# Fitting a nanobody to a glutaredoxin surface

How does a nanobody grip a surface where greasy side chains, exposed backbone and charges lie side by side? That was the problem posed by this site on a glutaredoxin family protein from Bacillaceae. Every structure and effect described here came from a prediction, and none was confirmed by experiment.

Target sequence: MLLLYTIEGCSQCHKVKGRLNSLSLPFIERNILKHKSLAAELQAINGEVVIPALRADNKIFTGCQLNKILKDENVHELHLYVDGC

Starting nanobody: QVQLVEYGGGSVQAGGYLRLSCVASGSSFNINYEGWYRQAPGKERELVASINSNGIIDYADSVKGRFTISRDNAKNTVYLQMNSLKPEDTAVYYCAAIVRGEQYKLYWGQGTQVTVSS

Modelled complex:
Amino acid sequence: MLLLYTIEGCSQCHKVKGRLNSLSLPFIERNILKHKSLAAELQAINGEVVIPALRADNKIFTGCQLNKILKDENVHELHLYVDGC
Amino acid sequence: QVQLVEYGGGSVQAGGYLRLSCVASGSSFNINYEGWYRQAPGKERELVASINSNGIIDYADSVKGRFTISRDNAKNTVYLQMNSLKPEDTAVYYCAAIVRGEQYKLYWGQGTQVTVSS
């Protein structure tokens, strides 16, 4: 299950959605401004709230790790991209 | 690199009022969203009020008509006017801001205690 955390008016969120669709990877969008606990939830899990954020099971990808995992790479190899920037 | 500092917390009796302020400081930043969250003991932190860069405001149902959020862009300060306070408003109140850059990042203040006694 992939979860994509977004906010309104986020151009990078739109790019990530387009990439996930092109990879045929189903995901659930979670807009942190529309659900009162989501920002705090993401803070607790990840130690920070950075948007867009992609959650795969218990792993969260943001920033350069997110960019790396979304290249023409196999998403079940997520541990190969934990070492980031 | 944004630092948020809350002011104005304290203790009041039910029916009273408080005005919280949140001052943002740091290097050059573009704030996309500012809000107030609160966390009572044993509960999850919840959104109370928010204002986005277009001036669109949202309130939790429990505070509508009693709380007012406002922003002074010249001072990088957001305010929460809290009227008709109730014991259930007792919580630590946190200022939050989402700053736009290569990605959006949410920053939290340290929190300020608000206690409403009957």

Numbering runs sequentially along each chain. At the start, the binder's CDR3 paired its backbone with target Val49 and Ile51, CDR1 touched target Leu33, and the framework met the helical residues Ala39 and Gln43. Each design was compared with the incumbent, the best so far, and only improvements were carried forward.

## L106V

Binder Leu106, in CDR3, rested against target Val49 and hydrogen-bonded to it, backbone to backbone. With valine, the modelled interaction got weaker. No reliable pose emerged; perhaps the shorter side chain lacked reach.

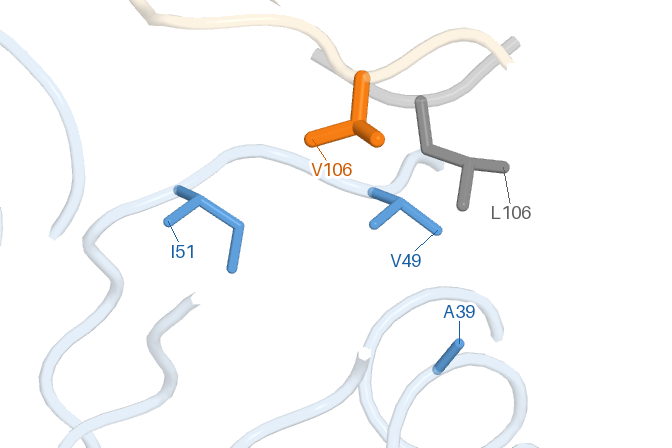
L106V near target Ala39, Val49 and Ile51, with the old side chain gray, the new one orange and target residues blue. The close-ups each come from a single predicted structure, whose polar contacts are dashed; the description keeps to bonds found in a majority of the models.

## I98N+E102F

In CDR3, Ile98 packed against target Ile7, while Glu102 only grazed target Gln12. The pair was computed to be unfavorable, and the placement became uncertain. Polar asparagine may have suited Ile7 poorly, but neither replacement was tested alone.

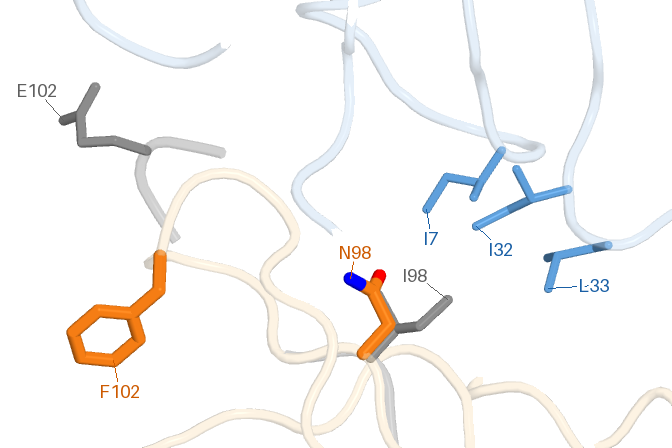
I98N+E102F laid onto the earlier pose, near target Ile7, Ile32 and Leu33.

## I98W+E102T

The same residues, facing target Ile7 and Gln12, became tryptophan and threonine. The modelled interaction weakened, with no dependable pose. Tryptophan might have been too bulky, although threonine could also have contributed.

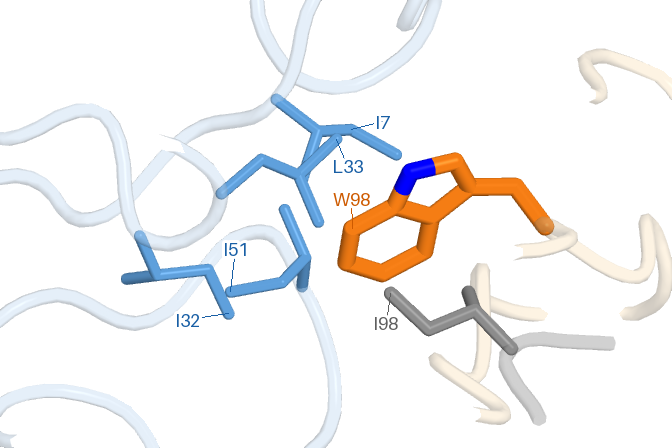
I98W near target Ile7, Ile32, Leu33 and Ile51.

## L106R

Arginine replaced the leucine lying against target Val49. This was computed to be strongly unfavorable. The nanobody could not be placed with confidence, plausibly because a charge had entered a nonpolar patch.

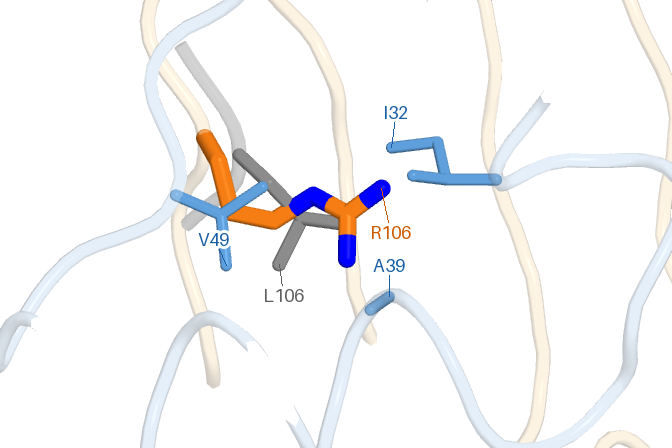
L106R laid onto the earlier pose, near target Ile32, Ala39 and Val49.

## L106M

Next, that leucine on target Val49 became methionine. The modelled interaction got stronger, making this design the incumbent. Met106 kept the packing and backbone bond to Val49 and also reached target Ala39. Its long, unbranched, nonpolar chain apparently bridged strand and helix.

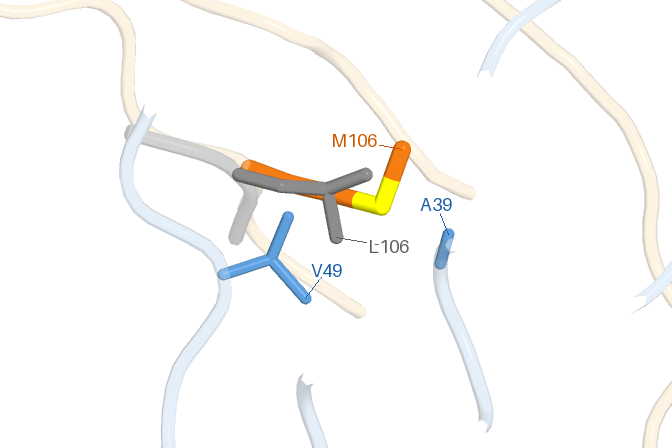
L106M beside target Ala39 and Val49.

## D58E+Q103N

Asp58, in CDR2, had no consistent target contact; Gln103, in CDR3, lay on target Val50 and hydrogen-bonded to the Gly63 backbone. Together the replacements were computed to be favorable, and both joined the incumbent. Glu58 brushed target Leu33, while Asn103 kept Val50 but lost the Gly63 bond. These contacts did not explain the gain, and neither replacement could claim it alone.

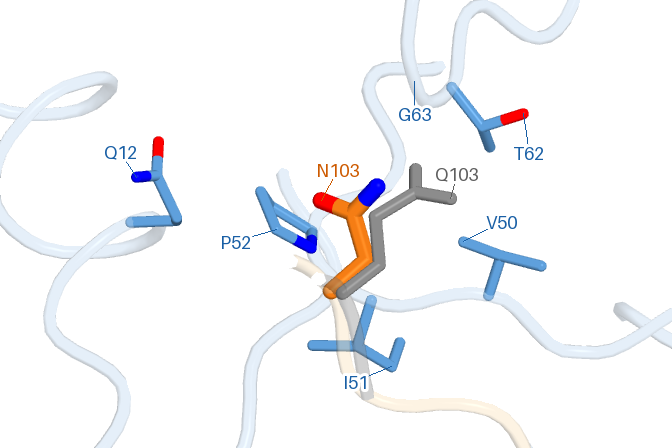
Q103N near target Gln12, Val50 and Gly63.

## Y33I

Binder Tyr33, in CDR1, leaned on target Leu33. Isoleucine made the modelled interaction much weaker and left no trustworthy pose. Covering that leucine probably took a broad ring rather than just a hydrophobic group.

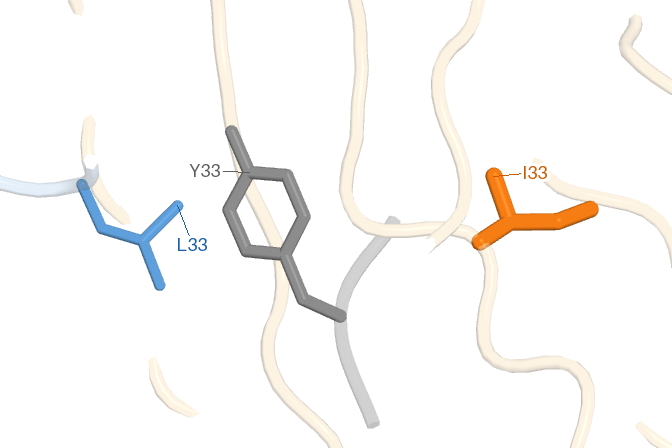
Y33I laid onto the earlier pose, beside target Leu33.

## I98M

In the incumbent, Ile98 touched both Ile7 and Leu33 of the target. Methionine was computed to be unfavorable here. It retained Ile7 but let go of Leu33, suggesting that isoleucine's compact, branched shape fitted between them better.

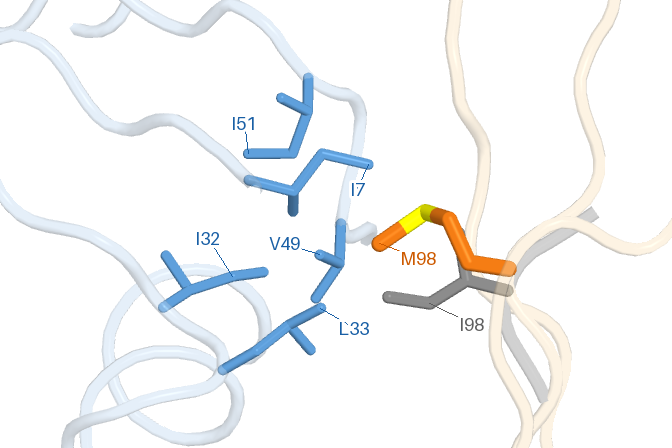
I98M near target Ile7, Leu33 and Ile51.

## Y104F+M106R

Tyr104, in CDR3, packed against target Ile7 and Cys10, hydrogen-bonded to the Gly9 backbone and paired with Ile51; Met106 spanned target Ala39 and Val49. With phenylalanine and arginine, the modelled interaction weakened sharply. No firm pose remained. Arginine had already fared badly at 106, so the missing tyrosine hydroxyl could not be judged.

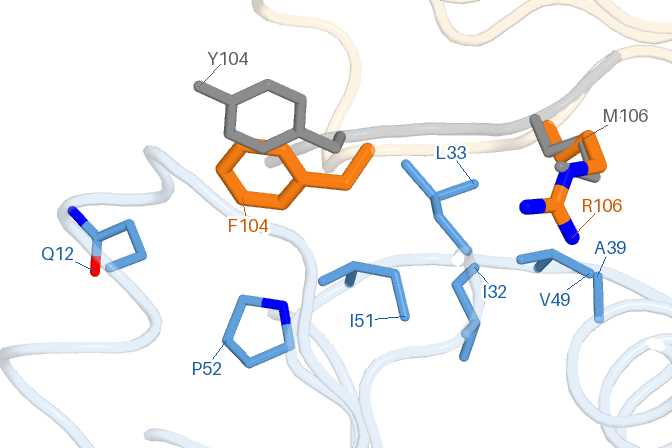
Y104F+M106R laid onto the earlier pose, near target Ala39, Val49 and Ile51.

## M106L

Met106, in contact with target Ala39 and Val49, reverted to leucine. The reversal was computed to be highly unfavorable. Leucine preserved the Val49 contacts but missed Ala39, supporting the idea that methionine's reach mattered.

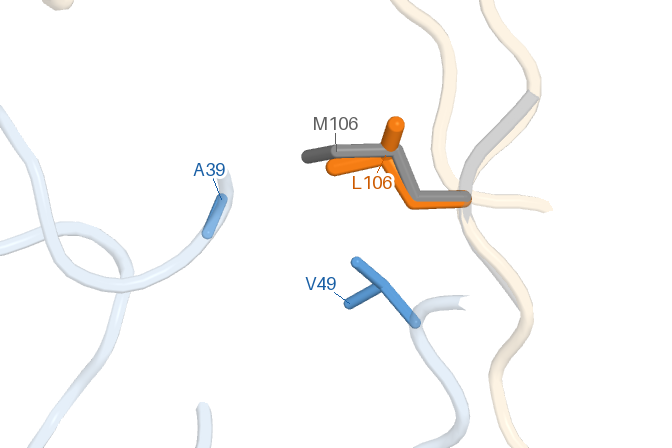
M106L beside target Ala39 and Val49.

## Y104L+M106R

Leucine replaced the tyrosine on target Ile7 and Cys10, and arginine replaced the methionine on Ala39 and Val49. The modelled interaction became far weaker, and the pose was unresolved. Again, the arginine obscured any effect at 104.

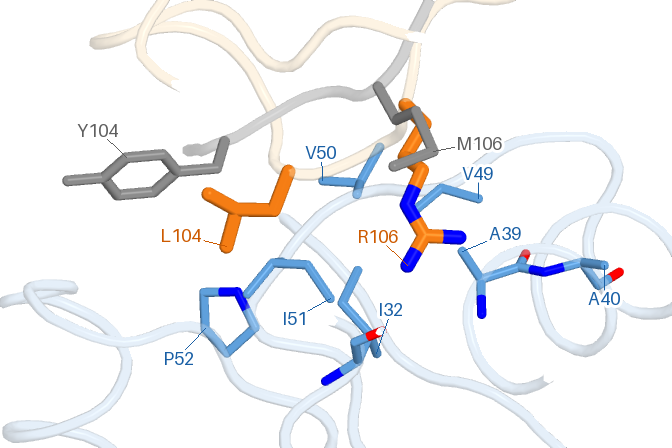
Y104L+M106R laid onto the earlier pose, near target Ala39, Val49 and Ile51.

## M106R

Arginine alone now took methionine's place against target Ala39 and Val49. The computed effect was strongly unfavorable, with no reliable pose. This replacement could therefore have accounted for both paired losses. Length evidently helped only when the side chain was also nonpolar.

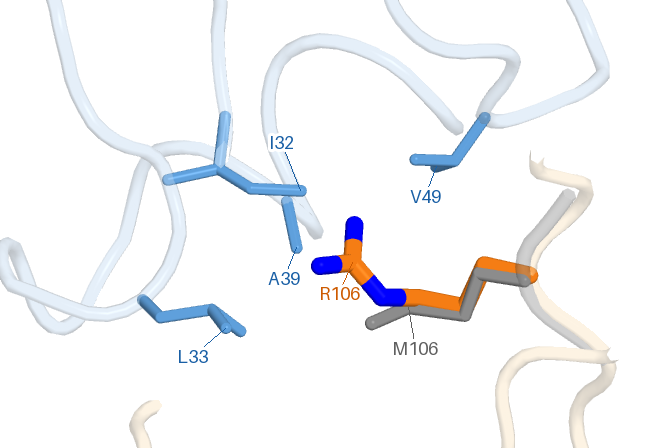
M106R laid onto the earlier pose, near target Leu33, Ala39 and Val49.

## N103E

Asn103, resting on target Val50, became glutamate. The modelled interaction got weaker. Glu103 still touched Val50, but binder Lys105 no longer did, so the longer, charged side chain may have disturbed its neighbor.

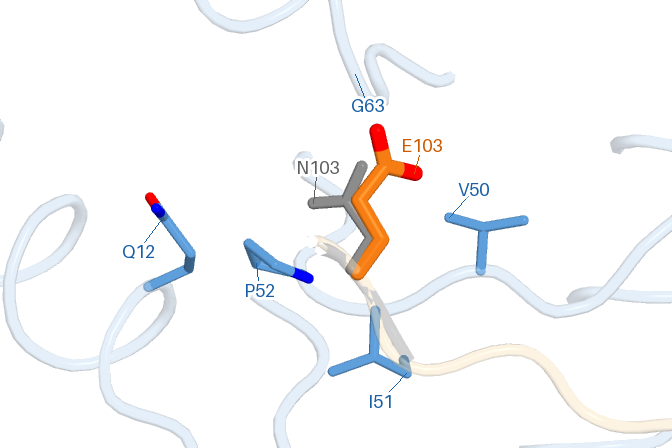
N103E near target Gln12, Val50 and Gly63.

## N103S+M106L

Serine replaced the asparagine on target Val50, while leucine replaced the methionine on Ala39 and Val49. The combination was computed to be very unfavorable and gave no convincing pose. Leucine alone had caused a large loss, leaving serine's role unknown.

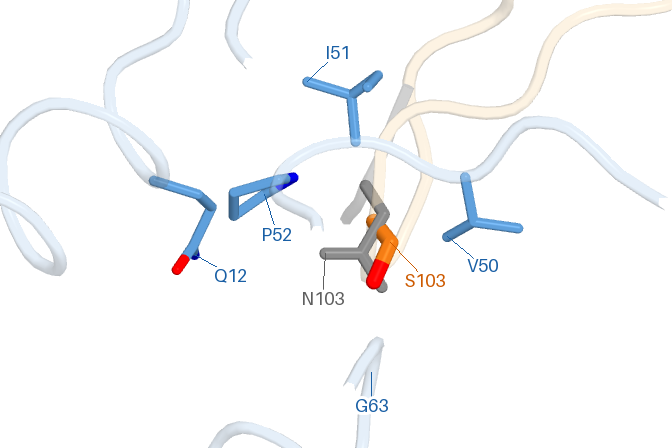
N103S near target Gln12, Val50 and Gly63.

## Y33W

The binder's tyrosine against target Leu33 was exchanged for tryptophan. The modelled interaction strengthened, and this design became the incumbent. Trp33 kept the contact, and framework Arg45 gained a backbone hydrogen bond with target Ser37. The larger ring may have covered the leucine better and subtly reseated the nanobody.

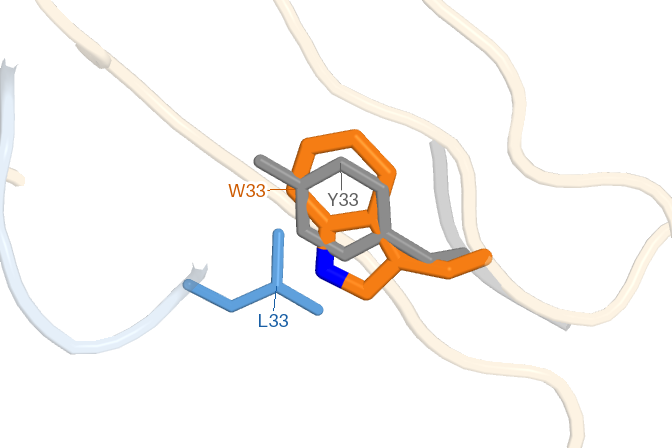
Y33W beside target Leu33.

## Y104K

Tyr104 now packed on target Ile7 and Cys10 and paired with Ile51, without the earlier Gly9 bond. Lysine was computed to be strongly unfavorable. It held Ile7 and Ile51 but lost Cys10. Elsewhere, binder Arg45 lost its bond with target Ser37, and binder Trp108 its packing on target Gln43. A slender, charged chain seemed a poor substitute for the ring.

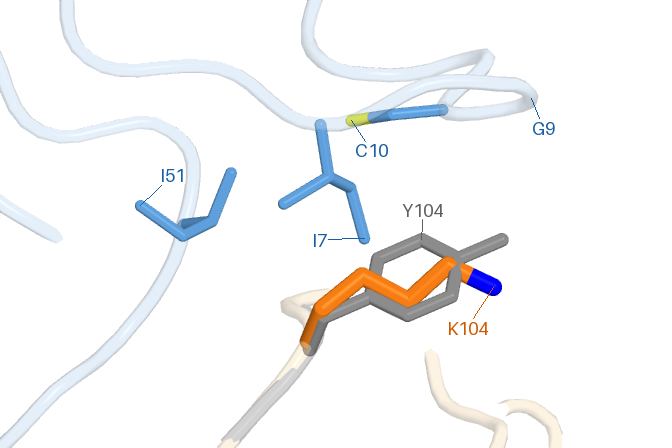
Y104K near target Ile7, Gly9, Cys10 and Ile51.

## I98F

Ile98, between target Ile7 and Leu33, became phenylalanine. The modelled interaction got much weaker. Yet the ring kept both contacts and added target Ile32, Val49 and Ile51, while binder Arg45 lost its bond with target Ser37. The extra bulk may have wedged the partners out of position: touching more did not mean fitting better.

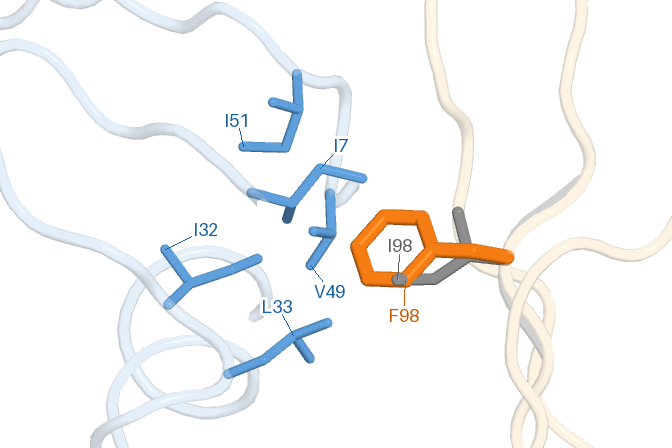
I98F among target Ile7, Ile32, Leu33, Val49 and Ile51.

## Y104S

Serine replaced the tyrosine covering target Ile7 and Cys10. Its computed effect was highly unfavorable. The backbone pairing with Ile51 survived, but the packing vanished, as did binder Arg45's bond with target Ser37. New hydrogen bonds from binder Arg100 to the target's Glu8 and Gly9 backbone apparently could not compensate for the ring.

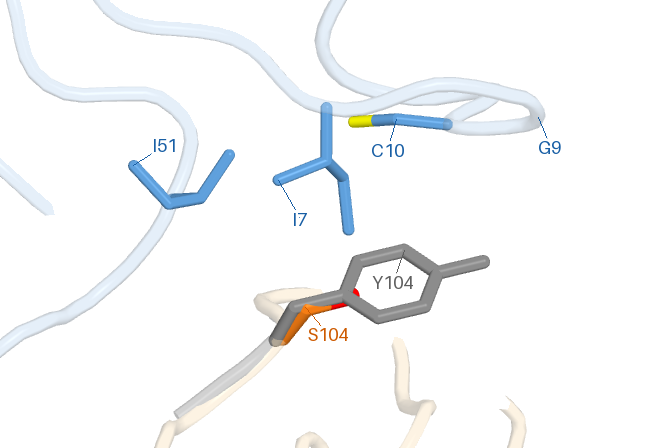
Y104S near target Ile7, Gly9, Cys10 and Ile51.

## Y33W+D58E+Q103N+L106M

The best design overall carried these replacements. Its modelled interaction was far stronger than at the start, and its interface was predicted with confidence.

Final nanobody: QVQLVEYGGGSVQAGGYLRLSCVASGSSFNINWEGWYRQAPGKERELVASINSNGIIEYADSVKGRFTISRDNAKNTVYLQMNSLKPEDTAVYYCAAIVRGENYKMYWGQGTQVTVSS

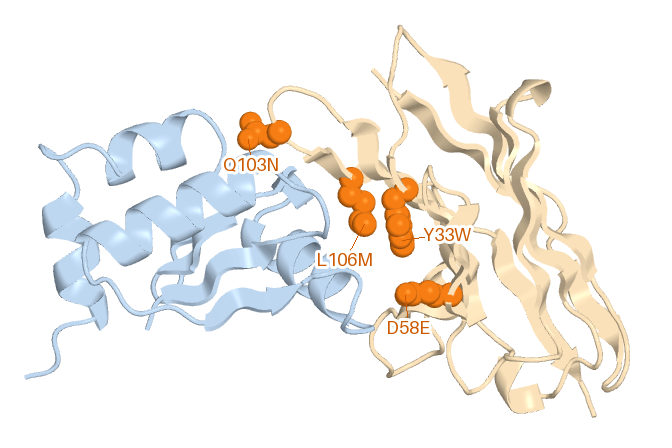
The final complex, with the target pale blue, the binder pale orange and the changed side chains as orange spheres.

The predictions favored a binder that paired its CDR3 backbone with target Val49 and Ile51 and fitted the nonpolar surface around them. That meant long, uncharged methionine at binder position 106 for target Ala39 and Val49, tyrosine's ring at 104 for Ile7 and Cys10, compact isoleucine at 98 for Ile7 and Leu33, and a large aromatic at 33, preferably tryptophan, for Leu33. At 103, neutral asparagine was preferred to glutamate beside Val50.

Around this core, binder Glu58 and Lys105 formed salt bridges with target Lys34 and Glu48. Framework residues 45 to 47 met target Lys36, Ser37 and Ala40, and Trp108 lay against Ala39, Ala40 and Gln43, although these contacts were not individually tested. The predictions argued against charged or shorter side chains at 106, giving up the ring at 33 or 104, and extra bulk or flexibility at 98.